User: The target is profilin from Branchiostoma.

Target sequence: MSWQQYVDQHLVATQCVTMAAICGLDGSIWAKSNGLELSQDEVATLARSFSKDEVLAANGIRIGGTKYIYLSGDDKLIRGKKDRQGVHIVKTKTAMVMALYAEPILPEQCAVVVEKLGDWLIQNDL

Starting binder: VSEEEEEEEGLTPSERDRLRALAMLLAPDLDPDTKAEVERRLRRVARRARRWRREGLSSSEIADRLERLAVEVVEELRRRERRRRQ

Model: All structures and changes in binding described here are predictions, not measurements.

User: What happens with M to A at position 24 and P to E at 32 in the binder?

Model: M24 rests against the target's W120, N124 and L126, while P32 has no steady partner. The modelled interface deteriorates sharply, leaving no reliable pose. Alanine removes hydrophobic surface and replacing proline may alter helix 3, but the effects cannot be separated. The starting binder remains the baseline.

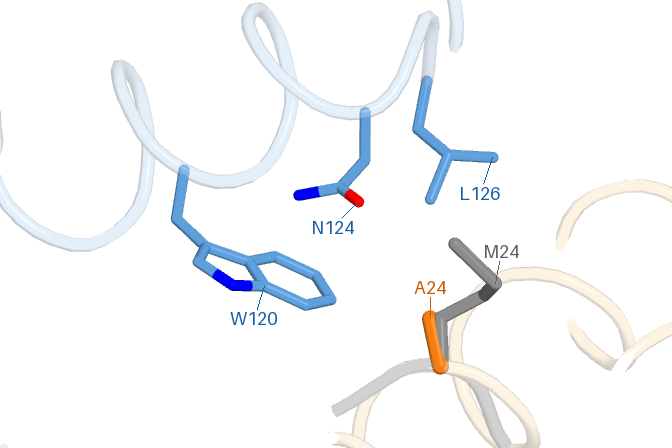
M to A at 24, overlaid on the baseline pose near target W120, N124 and L126, with the old side chain gray, the new orange and target residues blue. Dashes in these pictures mark polar contacts in a single prediction; a bond that most other predictions lack is treated as absent in the text.

User: What about S to A at position 14, R to M at 18, A to I at 21 and L to R at 22?

Model: All sit in helix 2. S14 hydrogen-bonds to target D26, S28 and W30, and R18 to W3 and W30. A21 and L22 touch target W3, with L22 also reaching S2. Computed binding goes down steeply, and no dependable pose emerges. Lost hydrogen bonds and crowding near W3 may both contribute.

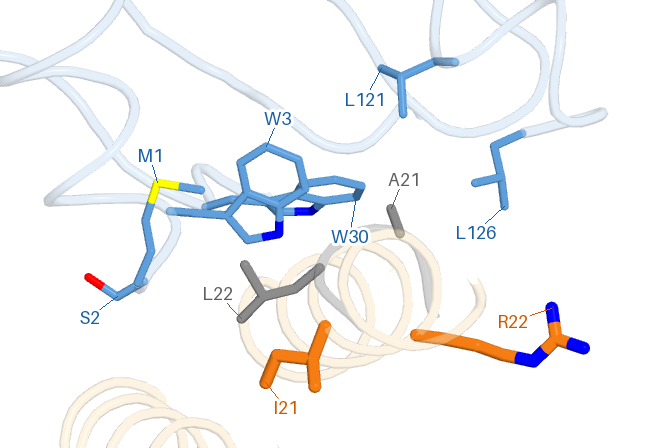
A to I at 21 and L to R at 22, overlaid on the baseline pose near target S2, W3 and W30.

User: And R to D at position 18 with E to H at 67?

Model: R18 lies against target W3 and W30, and E67, in helix 4, hydrogen-bonds to W3's backbone. The modelled interface deteriorates severely, with no convincing placement. Aspartate is probably too short to replace arginine along the tryptophans, though histidine may also matter.

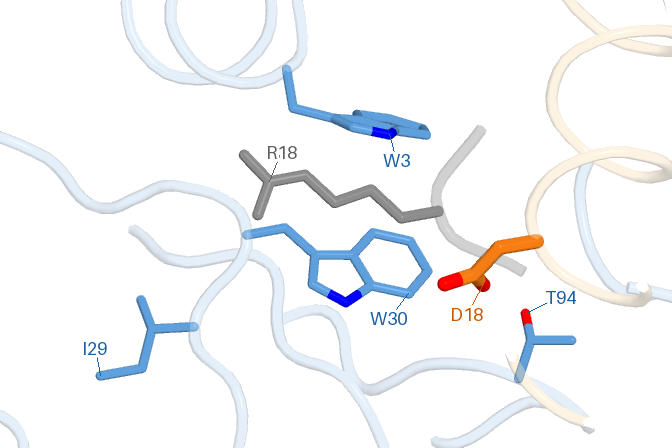
R to D at 18, overlaid on the baseline pose near target W3 and W30.

User: How about R to Q at position 20, A to V at 21, L to V at 22 and M to I at 24?

Model: R20 grazes target L126, A21 and L22 meet target W3, and M24 meets the patch around target W120. Computed binding goes far down, leaving the pose uncertain. The added beta-branched residues could destabilize helix 2.

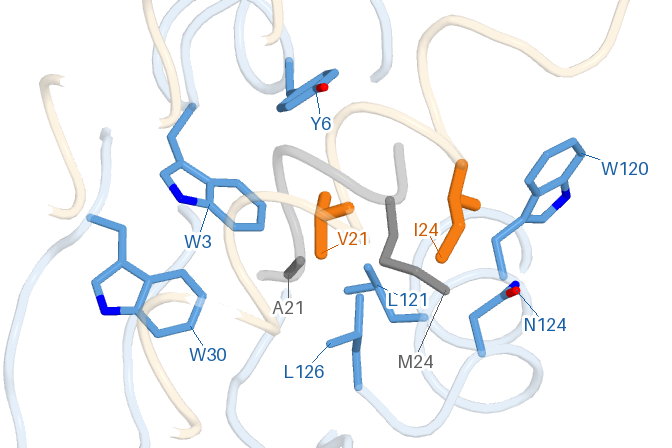
A to V at 21 and M to I at 24, near target W3, W120 and L126.

User: What do L to F at position 25 and L to M at 26 do?

Model: L25 nestles among target M1, W3, Y6 and W120, and L26 touches M1. Computed binding goes down. F25 gains target L117 but loses M1, which M26 only brushes. The binder also loses M24's contact with W120 and E67's hydrogen bond, suggesting that the larger ring shifts its seating.

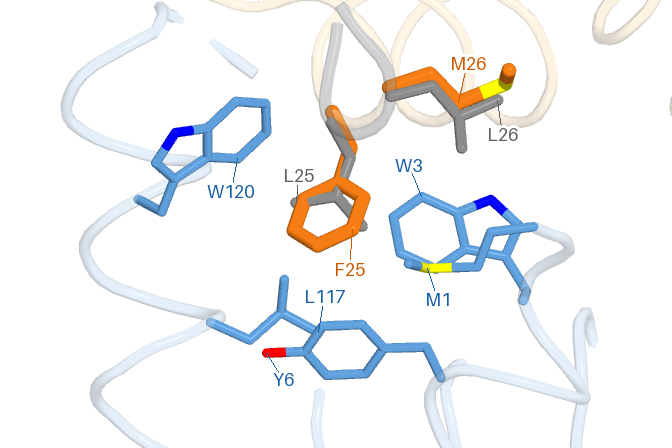
L to F at 25 and L to M at 26, near target M1, W3, Y6 and W120.

User: What about P to A at position 28 and E to R at 72?

Model: Neither P28, in a loop, nor E72, in helix 4, steadily touches the target. The modelled interface improves greatly, and this design becomes the baseline. A28 now meets target W120, although M24 loses W120 and N124, and E67 no longer packs against W3. R72 has no steady partner. Removing proline may let the loop settle against W120, but an indirect effect of R72 is possible.

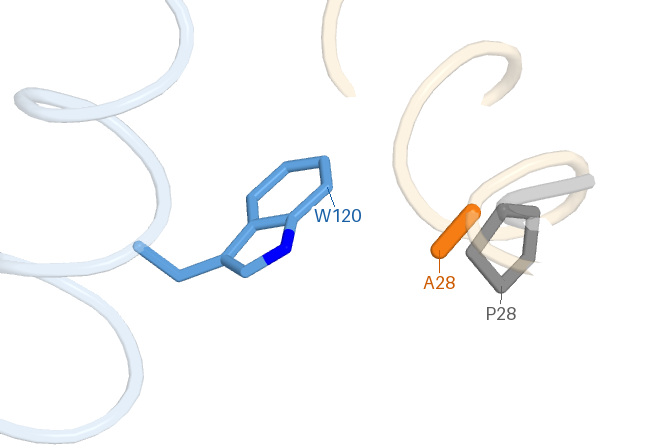
P to A at 28, beside target W120.

User: And R to K at position 20, L to K at 22, A to S at 28 and E to L at 67?

Model: R20 skims target D125 and L126, and A28 touches target W120. L22 packs against target S2 and W3, which E67 grazes. Computed binding goes down sharply, without a reliable pose. Putting charge at 22 plausibly spoils hydrophobic packing, though no mutation is isolated.

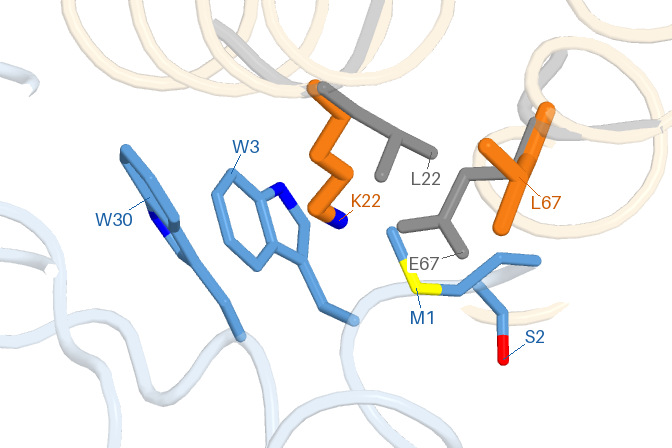
L to K at 22 and E to L at 67, overlaid on the baseline pose near target S2 and W3.

User: How do R to K at position 18 and M to V at 24 fare?

Model: R18 hydrogen-bonds to target W3 and to W30's backbone, while M24 touches target L126. The modelled interface deteriorates greatly. K18 touches both tryptophans but loses the bond to W30, and V24 meets target W120, N124 and L126. The missing bond, or valine's poor fit to helices, may outweigh the added packing.

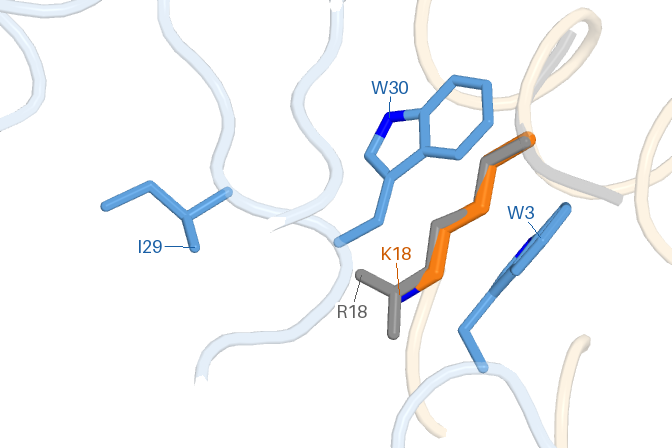
R to K at 18, near target W3, I29 and W30.

User: What if R to K at position 18 comes with E to A at 67?

Model: R18 holds target W3 and W30, while E67 only brushes target S2 and W3. Computed binding goes far down, with no trustworthy pose. Lysine is common to this design and the previous one, which suggests that positive charge alone cannot replace arginine's hydrogen bonding.

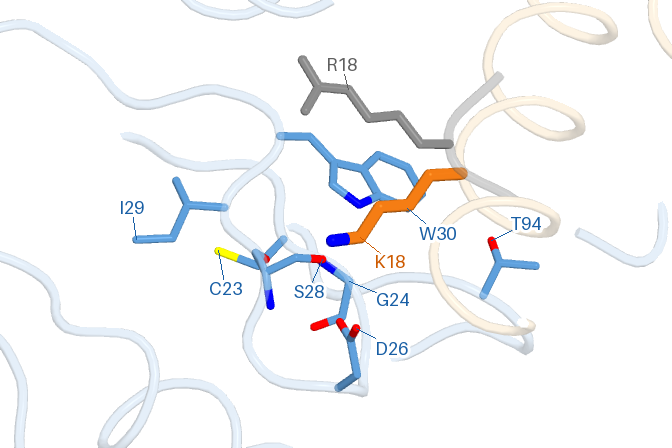
R to K at 18, overlaid on the baseline pose near target I29 and W30.

User: What about E to D at position 8, A to E at 28, V to A at 45 and E to D at 67?

Model: E8 and V45, in helices 1 and 3, lack steady partners. A28 touches target W120, and E67 grazes target S2 and W3. Computed binding is essentially unchanged, so the baseline stays. E28 hydrogen-bonds to W120 and D67 to W3's backbone, but lost contacts with target D26, L126 and M1 may offset those gains.

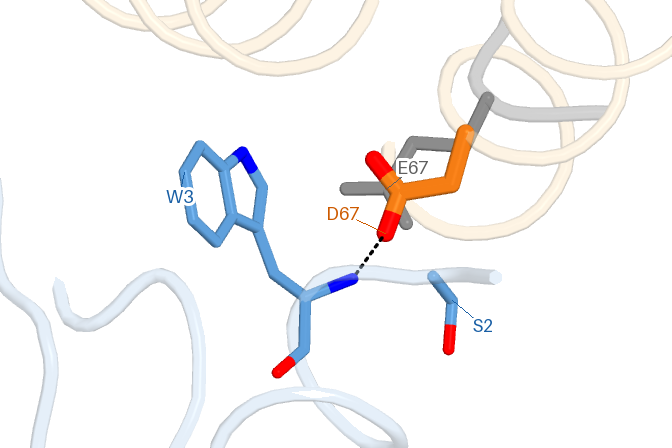
E to D at 67, beside target S2 and W3.

User: And A to S at position 21, L to V at 25, L to M at 26 and A to F at 28?

Model: A21, L26 and A28 touch target W30, M1 and W120 respectively, and L25 spans target M1, W3, Y6, L117 and W120. The modelled interface deteriorates. S21 hydrogen-bonds to target T94, and M26 and F28 keep their partners, but V25 reaches only Y6 and W120. Valine probably underfills this hydrophobic patch.

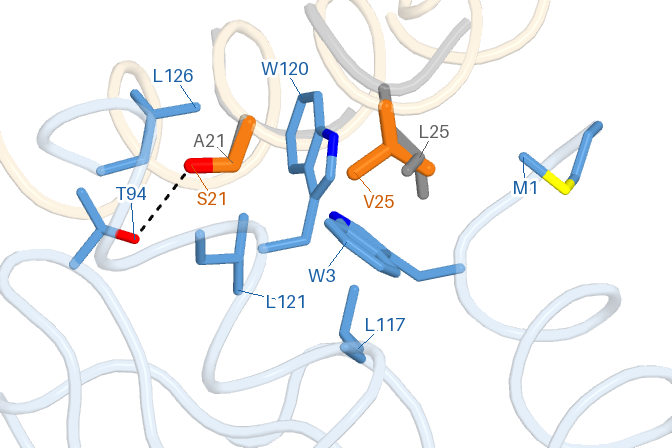
L to V at 25 and A to S at 21, near target W3, T94 and W120.

User: What follows from R to F at position 18 and L to F at 25?

Model: R18 bonds to the backbone of target W30, and L25 fills the patch around target Y6. Computed binding goes down steeply, with the pose unresolved. Phenylalanine's side chain cannot supply that bond at 18 and may be too bulky at 25.

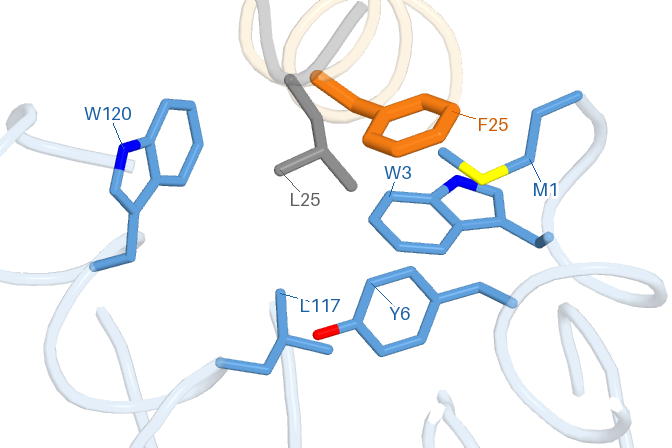
L to F at 25, overlaid on the baseline pose near target W3, Y6 and W120.

User: How about M to A at position 24, S to Q at 60, L to I at 69 and V to S at 71?

Model: M24 touches target L126. In helix 4, V71 grazes target M1, while S60 and L69 lack steady partners. Computed binding goes up, making this the baseline. S71 hydrogen-bonds to M1's backbone, A24 skims target W120 and L126, Q60 brushes target I29, and I69 has no steady contact. The new bond is a plausible cause, though not isolated, and methionine at 24 appears dispensable here.

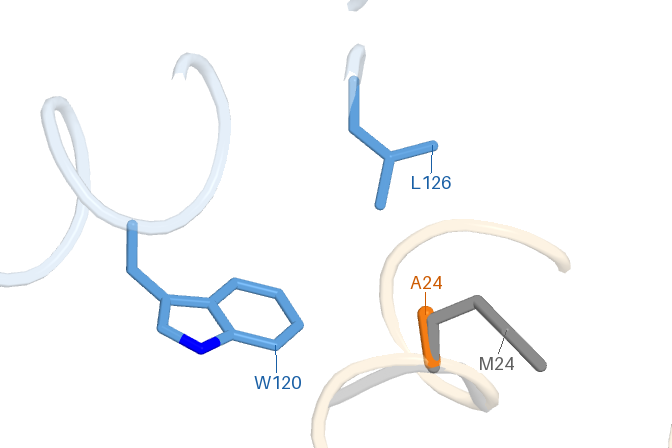
M to A at 24, near target W120 and L126.

User: What about S to E at position 14, R to L at 18, L to W at 22 and L to D at 25?

Model: S14 bonds to target D26 and S28, while R18, L22 and L25 gather around target W3. The modelled interface deteriorates severely, and no credible pose remains. E14 may repel D26, and D25 would put charge into a hydrophobic patch.

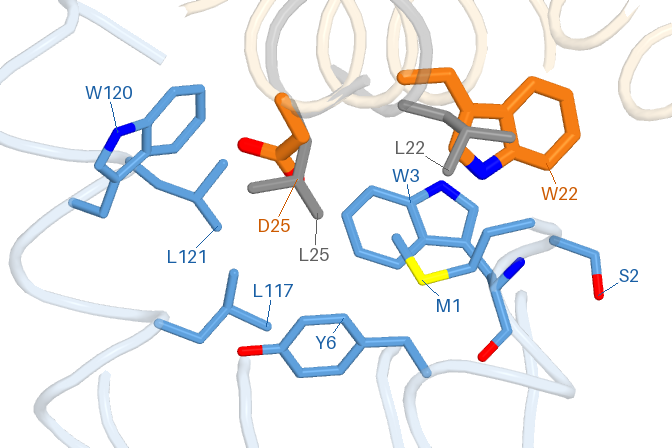
L to D at 25 and L to W at 22, overlaid on the baseline pose near target W3, Y6 and W120.

User: And D to G at position 17, R to H at 18, A to M at 21 and L to A at 25?

Model: D17 touches target T94, R18 and A21 meet target W30, and L25 covers the patch around target Y6. Computed binding goes down heavily, with no reliable placement. Glycine may loosen helix 2, while shorter side chains at 18 and 25 probably sacrifice contacts.

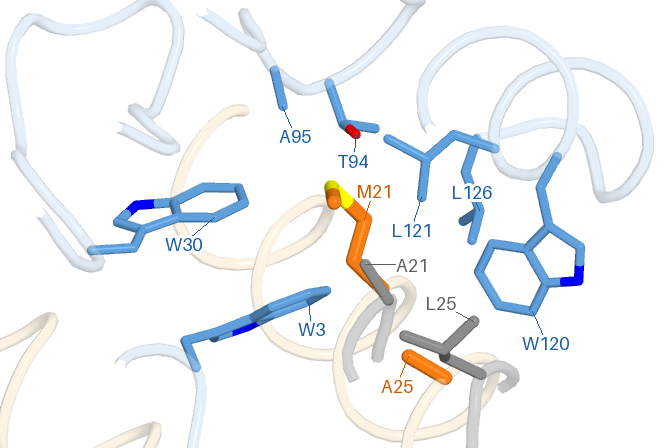
A to M at 21 and L to A at 25, near target W3, W30 and W120.

User: What happens with D to H at position 17, A to V at 21, A to E at 28 and E to Y at 67?

Model: D17 and A21 touch target T94 and W30 respectively, A28 grazes target W120, and E67 bonds to the backbone of target W3. The modelled interface deteriorates greatly, and the pose changes. H17 bonds to the backbone of target A13 and touches T14 and Q15. V21 meets target T14, E28 skims target K116, and Y67 meets target E108 and V112. Extra bulk at 21 and the lost bond at 67 may disfavor the original site.

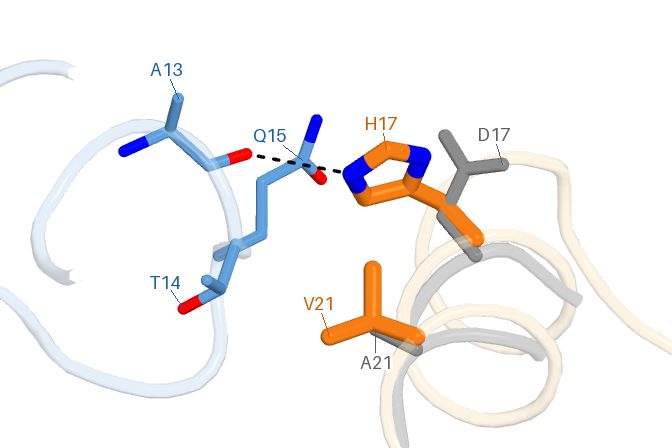
D to H at 17 and A to V at 21, near target A13, T14 and Q15, with the baseline binder overlaid on the new pose.

User: Which design is best overall?

Model: The best carries P to A at position 28, E to R at 72, M to A at 24, S to Q at 60, L to I at 69 and V to S at 71. Its computed binding is far above the starting binder's, and its interface is confidently predicted.

Final binder: VSEEEEEEEGLTPSERDRLRALAALLAADLDPDTKAEVERRLRRVARRARRWRREGLSSQEIADRLERIASRVVEELRRRERRRRQ

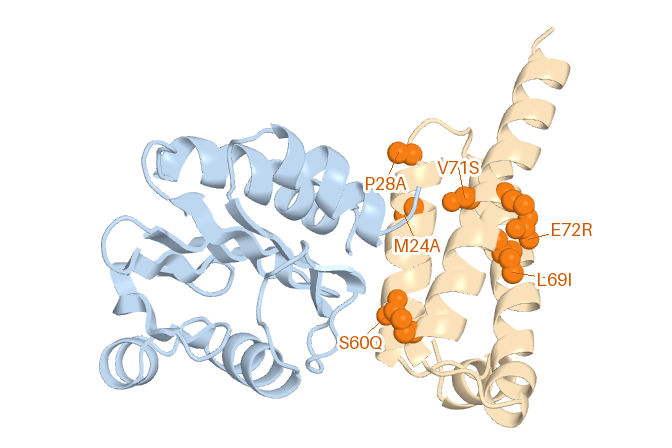
The final complex, with the target pale blue, the binder pale orange and side chains that differ from the start as orange spheres.

User: What does this target want from a binder?

Model: The predictions favor a helix laid across target W3, W30 and W120. On the binder, they favor serine at 14 for hydrogen bonds to target D26 and S28, aspartate at 17 against T94, and arginine at 18 to reach W30's backbone. Position 21 is best kept small, with leucines at 22, 25 and 26 packing against the target's N-terminal residues and L25 also reaching L117 and W120. At the edges, they favor alanine over proline at 28, and an acidic residue at 67 and serine at 71 to bond with the target's backbone.

They disfavor replacing R18, even with lysine, adding charge at 22 or 25, and making 25 larger or smaller. Because the mutations come in groups, each single-position preference remains an inference.